Student: A cysteine near the end of a helix sits in this site on the DprA winged helix domain-containing protein from Clostridium. What should a nanobody put around it?

The target is: MKGKKNTEKLVTILLDTDFCWYPSQIEKAKVLWECGVGIKEMSKIFKRSCMEVMLLLMHLDLEGEIEKREGYVWGNLNKK

The starting nanobody is: QVQLVESGGGLVQAGGSLRLSCAASGFISGIKLMGWYRQAPGKQRELVAAIFSDGSIEYADFVEGRFTISRGNAKNTVYLQMNSLSVEDTAVYYCATLIRGRDGVNTLYWGQGTQVTVSS

The predicted pose of the binder on its target:
């Protein structure tokens, strides 16, 4: 097989990110999601960065643990 | 269906206290969350305090220890004790509950709201 090997150094992203969550927090996040609570409020409730909350929600969506909602990660509490 | 009736709002001087009450109508099973939200004019409705089905409690950061959420003995009633009120707490306060129906569908129910006005 002929070809040049890519010689660029790999960059590992998200190195300082905490991916770990207590199961009780995960269950609360699912409930808050169904209550229309957005990522900014969840961040304050759990005392985690918005990035870490977004990663949790993305994981839950990929696992089928949360359903699509209006407002996505921003929530929908101003809906009339 | 579920109806929520709030009471306890009103006019209070800064530094004062109010106790909000919310009663859910009828027999309710499958409660996943009971809580309080608020909405000031021109602002988004925001969570104030919630009790989850496992009994655990969460507060918004702006509560700063001033409010206490609790459930009544009949568990269809939720209270919000509000102390050290300031003008920034002026809002309509809504009771809400997330209920899992027999079909497995979760529905969020809202009360009509009770006005809290804090004067300086």
């Amino acid at each position: 097989m002929k070809g040049k090997k890519n010689t660029e150094k790999l960059v590992t992203i998200l190195l300082d990110t905490d991916f770990c969550w207590y199961p009780s927090q995960i269950e609360k996040a699912k409930v808050l999601w169904e209550c229309g609570v957005g990522i900014k409020e969840m961040s304050k409730i759990f005392k985690r960065s918005c990035m870490e909350v977004m990663l949790l929600l993305m994981h839950l969506d990929l696992e089928g643990e949360i359903e699509k909602r209006e407002g996505y990660v921003w929530g929908n509490l101003n809906k009339k | 269906q579920v109806q929520l009736v709030e009471s306890g709002g009103g006019l209070v001087q800064a530094g004062g206290s109010l106790r909000l009450s919310c009663a859910a109508s009828g027999f309710i099973s499958g409660i996943k969350l009971m809580g309080w939200y608020r909405q000031a004019p021109g602002k988004q409705r925001e969570l104030v305090a919630a009790i989850f089905s496992d009994g655990s409690i969460e507060y918004a950061d702006f509560v700063e220890g001033r409010f206490t959420i609790s459930r009544g003995n009949a568990k269809n009633t939720v209270y919000l004790q509000m102390n050290s009120l300031s003008v920034e707490d002026t809002a309509v306060y809504y009771c809400a509950t997330l209920i899992r129906g027999r079909d497995g569908v979760n529905t969020l129910y809202w009360g009509q709201g009770t006005q809290v006005t804090v004067s300086s």

Tutor: Every structure and outcome here is computed, with nothing measured in a lab. Numbering runs sequentially along each chain, without an antibody scheme. Binder L33, L98 and L108 initially surround that cysteine, C35, while CDR2 meets target K28, V31 and L32. Each round edits the parent, the best design so far.

Student: Is binding gained or reduced with F52->W, Y59->I and N106->H?

Tutor: Reduced, in the prediction. In the parent, F52 rests against target K28, V31 and L32, Y59 grazes target I45, and N106 in CDR3 hydrogen-bonds to target E34. The variant has no reliable pose, so contacts cannot explain the loss.

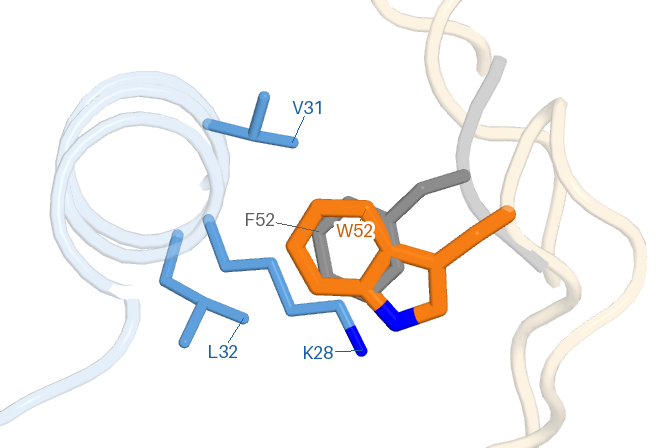
F52->W beside target K28, V31 and L32, with the old side chain gray, the new one orange and target residues blue. Only one of the repeated predictions is pictured each time, with dashes for its possible hydrogen bonds; only those that persist from model to model count as bonds in the text.

Student: Tell me whether F52->Y with S56->E raises, lowers or preserves binding.

Tutor: It lowers predicted binding. Binder S56 in CDR2 hydrogen-bonds to target K28, so glutamate looks plausible, while tyrosine adds a hydroxyl at a largely nonpolar patch. Where either new side chain settles is uncertain.

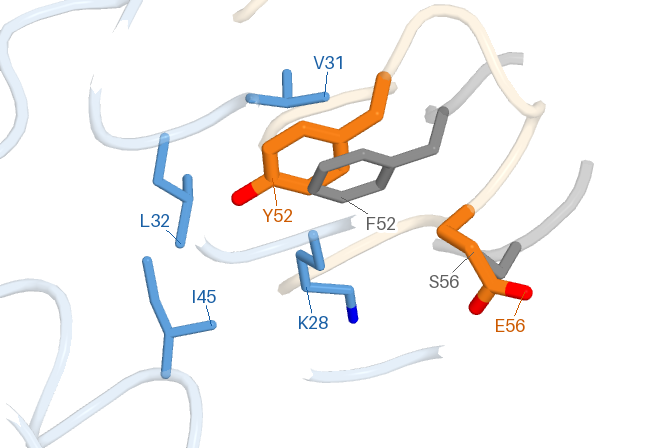
F52->Y and S56->E near target K28, V31, L32 and I45.

Student: Do S56->Y and E58->Y make it bind better?

Tutor: No, it is predicted to bind worse. Binder E58 in CDR2 touches target I45 and forms a salt bridge with K28. Losing that charge or adding bulky rings may hurt, but no dependable pose emerges.

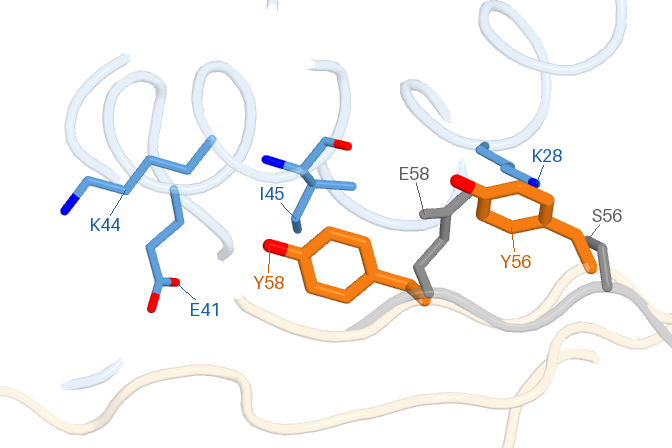
E58->Y and S56->Y laid onto the parent's pose, near target K28, E41, K44 and I45.

Student: Are I28->T and T107->V expected to increase affinity?

Tutor: No, little change is expected, and the parent stays. Neither position, in CDR1 and CDR3 respectively, touches the target steadily before or after.

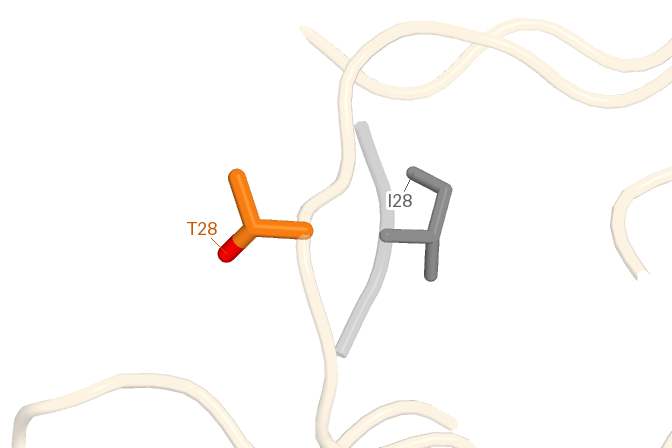
I28->T, with no target residue close enough to draw.

Student: Do E58->N and N106->T bring a gain or a reduction?

Tutor: A predicted reduction. Neutral asparagine cannot keep the salt bridge to target K28, and threonine replaces a hydrogen-bond partner of target E34. The complex is too uncertain to say which matters.

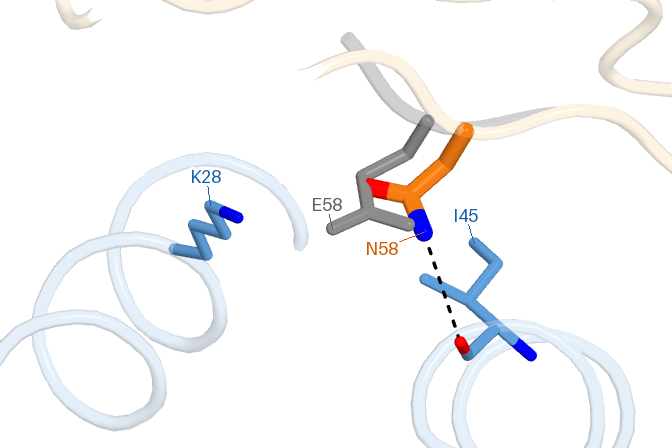
E58->N near target K28 and I45.

Student: Do E58->F and L108->W raise, lower or preserve binding?

Tutor: They lower it, as modelled. Large rings replace the acid beside target K28 and the CDR3 leucine on target C35. Crowding is possible, though there is no trustworthy pose to check.

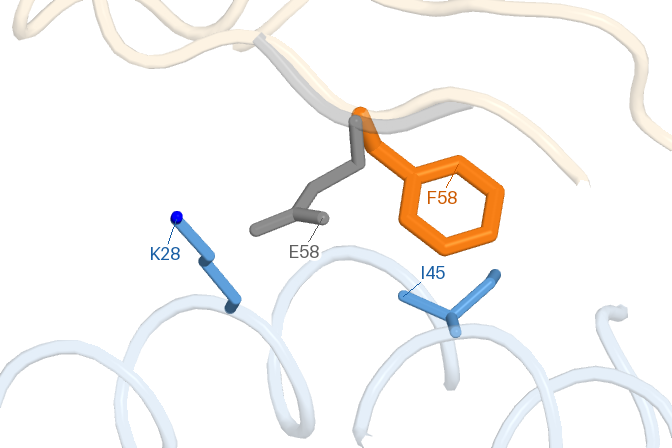
E58->F laid onto the parent's pose, near target K28 and I45.

Student: Does it bind better with T107->I and L108->Q?

Tutor: Yes, predicted binding rises greatly, and this becomes the parent. Binder Q108 keeps leucine's contact with target C35 and adds a hydrogen bond to its backbone. Position 107 still has no steady contact, so the amide is the likelier cause, though it isn't tested alone. Elsewhere, binder E46 gains a salt bridge with target K44, which binder F62 now touches too.

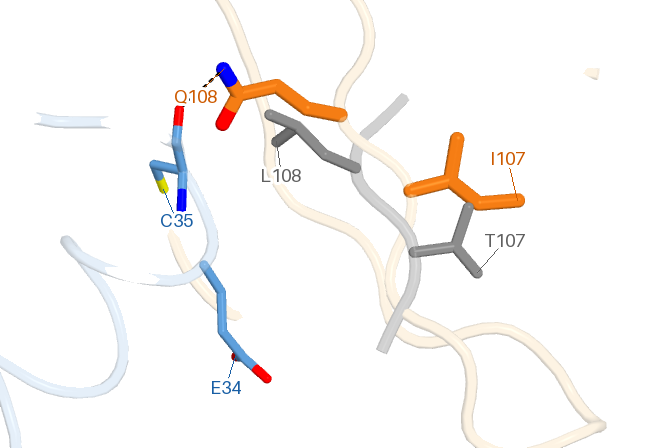
L108->Q and T107->I near target E34 and C35.

Student: Should I expect higher affinity from F52->R and E58->L?

Tutor: Yes, an increase is expected, and both carry forward. Binder R52 still touches target V31 and adds a salt bridge to E34. Binder L58 gives up the salt bridge to target K28 but covers K28, V31 and L32, apparently taking over phenylalanine's job.

The pose also shifts. Binder K32 pairs with target E67, and framework Y37 hydrogen-bonds to target C35's backbone. Binder L33 leaves target V31, R45 loses its hydrogen bond to target N78, and E46 loses its salt bridge.

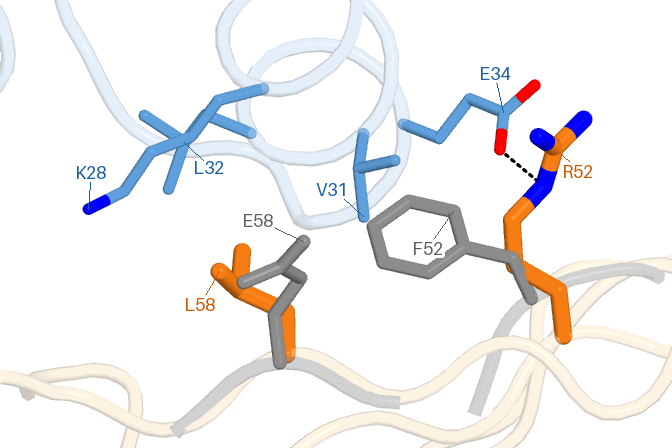
E58->L and F52->R near target K28, V31, L32 and E34, with the old binder laid onto the new pose.

Student: Is binding gained or reduced with R52->Y and L98->H?

Tutor: Sharply reduced, by prediction. Tyrosine cannot keep the salt bridge to target E34, which L98 in CDR3 also touches. Disturbing both may be costly, but the variant cannot be placed reliably.

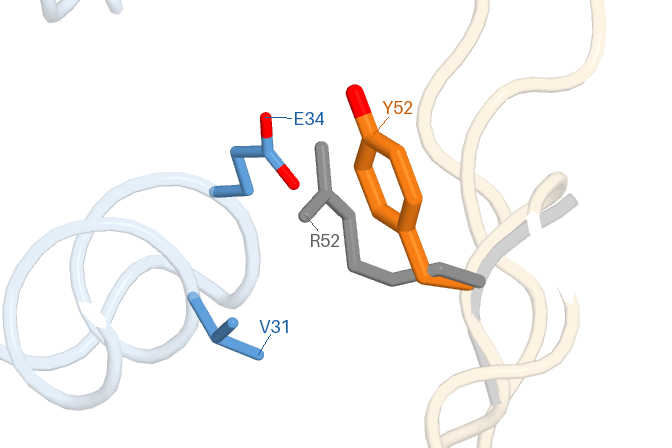
R52->Y laid onto the parent's pose, near target V31 and E34.

Student: Would K32->N with N106->Y raise, lower or preserve binding?

Tutor: It lowers computed binding. K32 in CDR1 forms salt bridges with target E34 and E67, whereas asparagine only hydrogen-bonds to E34. Binder Y106 trades a hydrogen bond to target E67 for bonds to E34 and K68's backbone. These may not repay the lost charge.

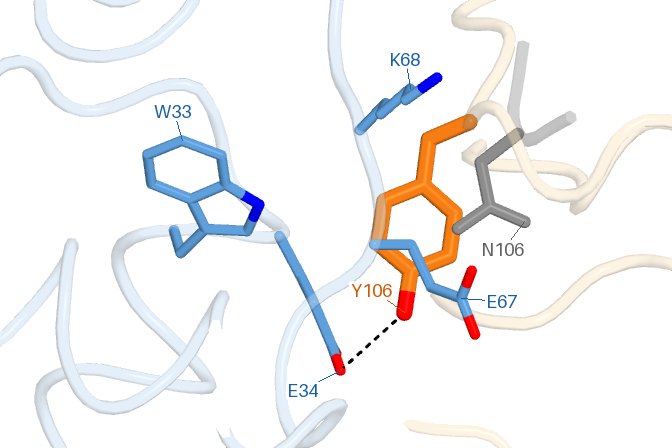
N106->Y near target W33, E34, E67 and K68.

Student: Do I99->L, V105->I and N106->T improve binding?

Tutor: No, it is predicted to worsen. Binder position 99 still lacks steady contact, I105 newly reaches target K68 and R69, and T106 swaps the hydrogen bond to target E67 for bonding to K68's backbone. These contacts don't explain the decline.

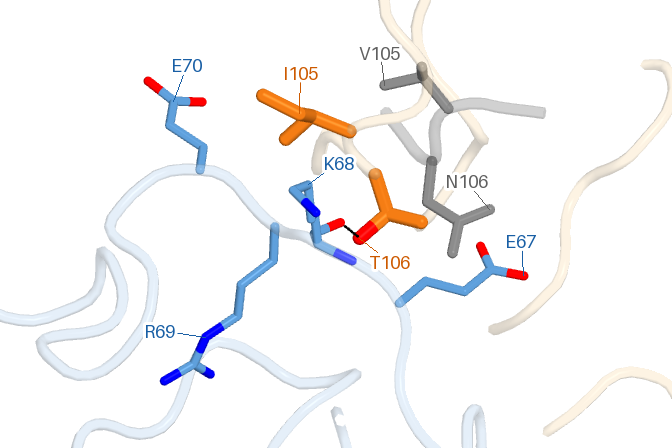
N106->T and V105->I near target E67, K68, R69 and E70.

Student: Are S29->P and N106->T expected to increase affinity?

Tutor: No, a decrease is expected. Binder T106 again exchanges target E67 for K68's backbone. Position 29 makes no lasting contact either way, although proline could constrain CDR1.

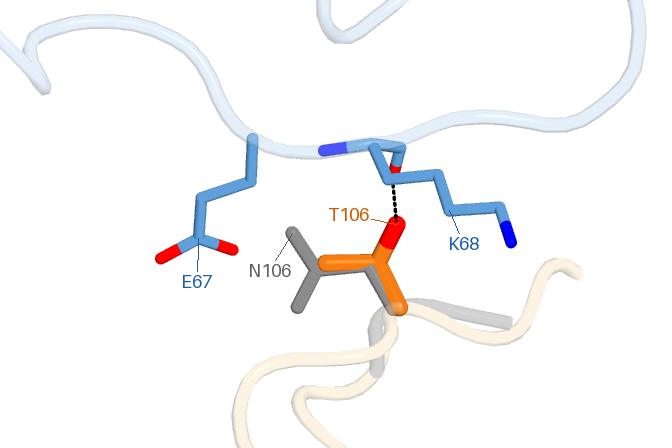
N106->T near target E67 and K68.

Student: Is there a gain or a loss with L33->S, R52->T and R100->I?

Tutor: A large predicted loss. Binder T52 touches target E34 without arginine's salt bridge, and I100 in CDR3 loses the one to target E67. The pose shifts, and Q108 loses a hydrogen bond to target N76. S33 in CDR1 gains one to target E34's backbone, seemingly too little compensation.

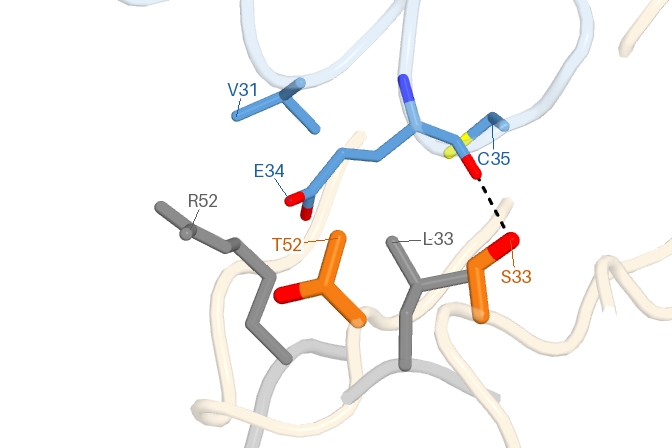
L33->S and R52->T near target V31, E34 and C35.

Student: Tell me whether R52->D with L98->H raises, lowers or preserves binding.

Tutor: It lowers predicted binding steeply, leaving no credible pose. Aspartate could repel target E34, but histidine at 98 also features in an earlier steep loss and may share the blame.

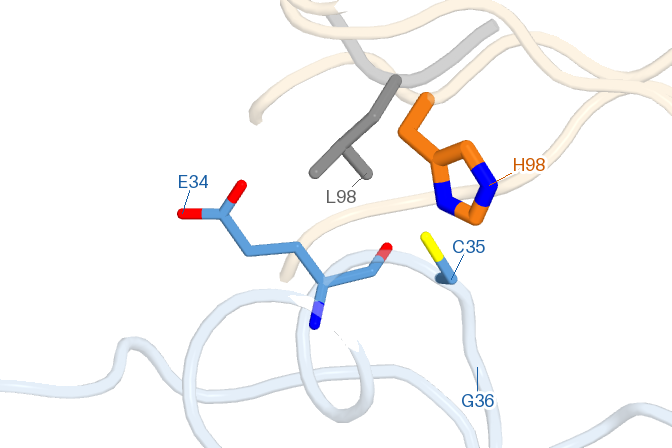
L98->H near target E34, C35 and G36.

Student: Do L98->S, V105->I and N106->T make it bind better?

Tutor: Yes, modelled binding goes up, making this the parent. Where leucine leans on target E34, binder S98 hydrogen-bonds to its backbone. Binder I105 meets target K68 and R69, while T106 leaves target E67 to pair backbone to backbone with K68 and E70. Those same two edits lose alongside I99->L, so perhaps the small serine lets CDR3 settle, or I99->L itself is harmful.

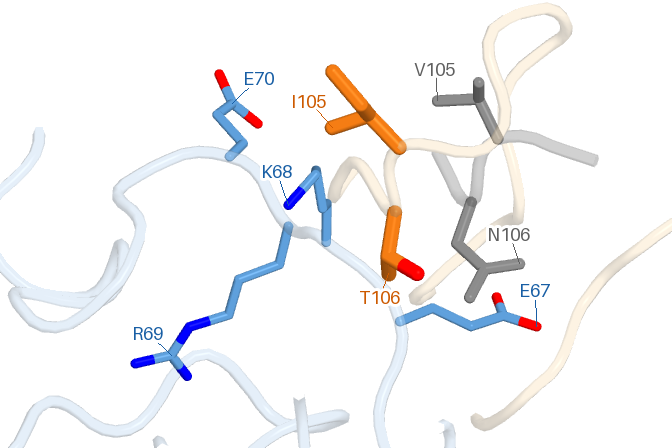
N106->T and V105->I beside target E67, K68, R69 and E70.

Student: Is higher affinity expected from R52->F, R100->L and T106->N?

Tutor: No, a large decrease is expected. The arginines that pair with target E34 and E67 disappear, and the threonine lying along the target's loop changes too. Lost charge is a plausible cause, though the new arrangement is unresolved.

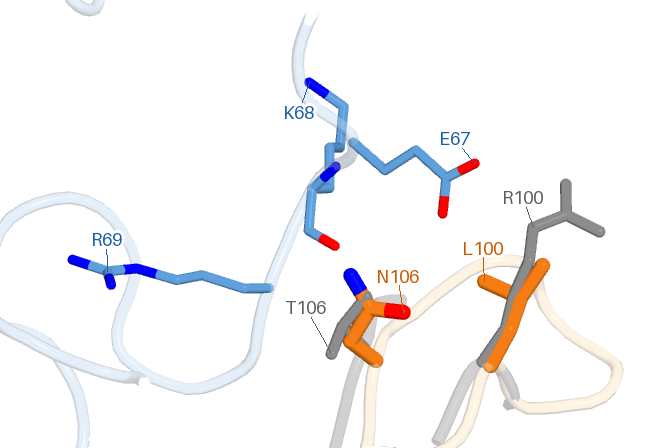
T106->N and R100->L laid onto the parent's pose, near target E67, K68 and R69.

Student: Which design comes out best overall?

Tutor: The one carrying F52->R, E58->L, L98->S, V105->I, N106->T, T107->I and L108->Q. Its interface is confidently modelled, and its predicted binding is far better than the starting design's.

Its sequence is: QVQLVESGGGLVQAGGSLRLSCAASGFISGIKLMGWYRQAPGKQRELVAAIRSDGSILYADFVEGRFTISRGNAKNTVYLQMNSLSVEDTAVYYCATSIRGRDGITIQYWGQGTQVTVSS

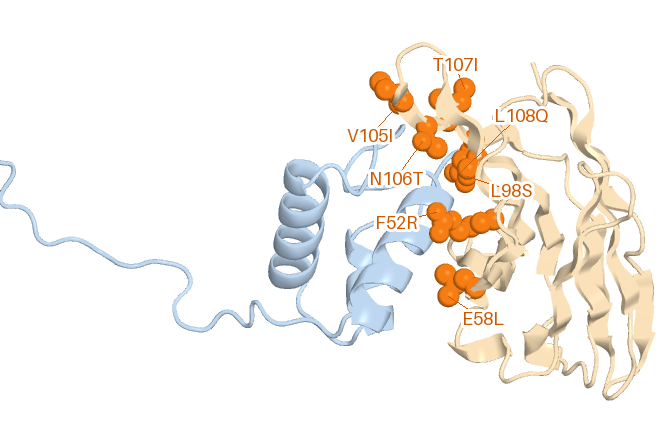
The final complex, with the target pale blue, the binder pale orange and side chains that differ from the start as orange spheres.

Student: So what does this target want from a binder?

Tutor: The predictions favor positive side chains facing target E34 and E67, supplied by binder K32, R52 and R100. Alongside R52, they favor leucine at 58 over target K28, V31 and L32. They also favor polar groups that reach the backbone at the helix end: binder S98 for target E34, and Y37 and Q108 for target C35. Binder I105, T106 and I107 follow the target's K68 to E70 loop, while framework Y37 and W110 cover target L77.

Avoid removing those positive charges or adding aromatic bulk at 52, 58, 98 or 108, and don't count on T106 by itself, since it wins only with S98 and I105. Because the edits always come in groups, the predictions support these combinations more firmly than any single residue.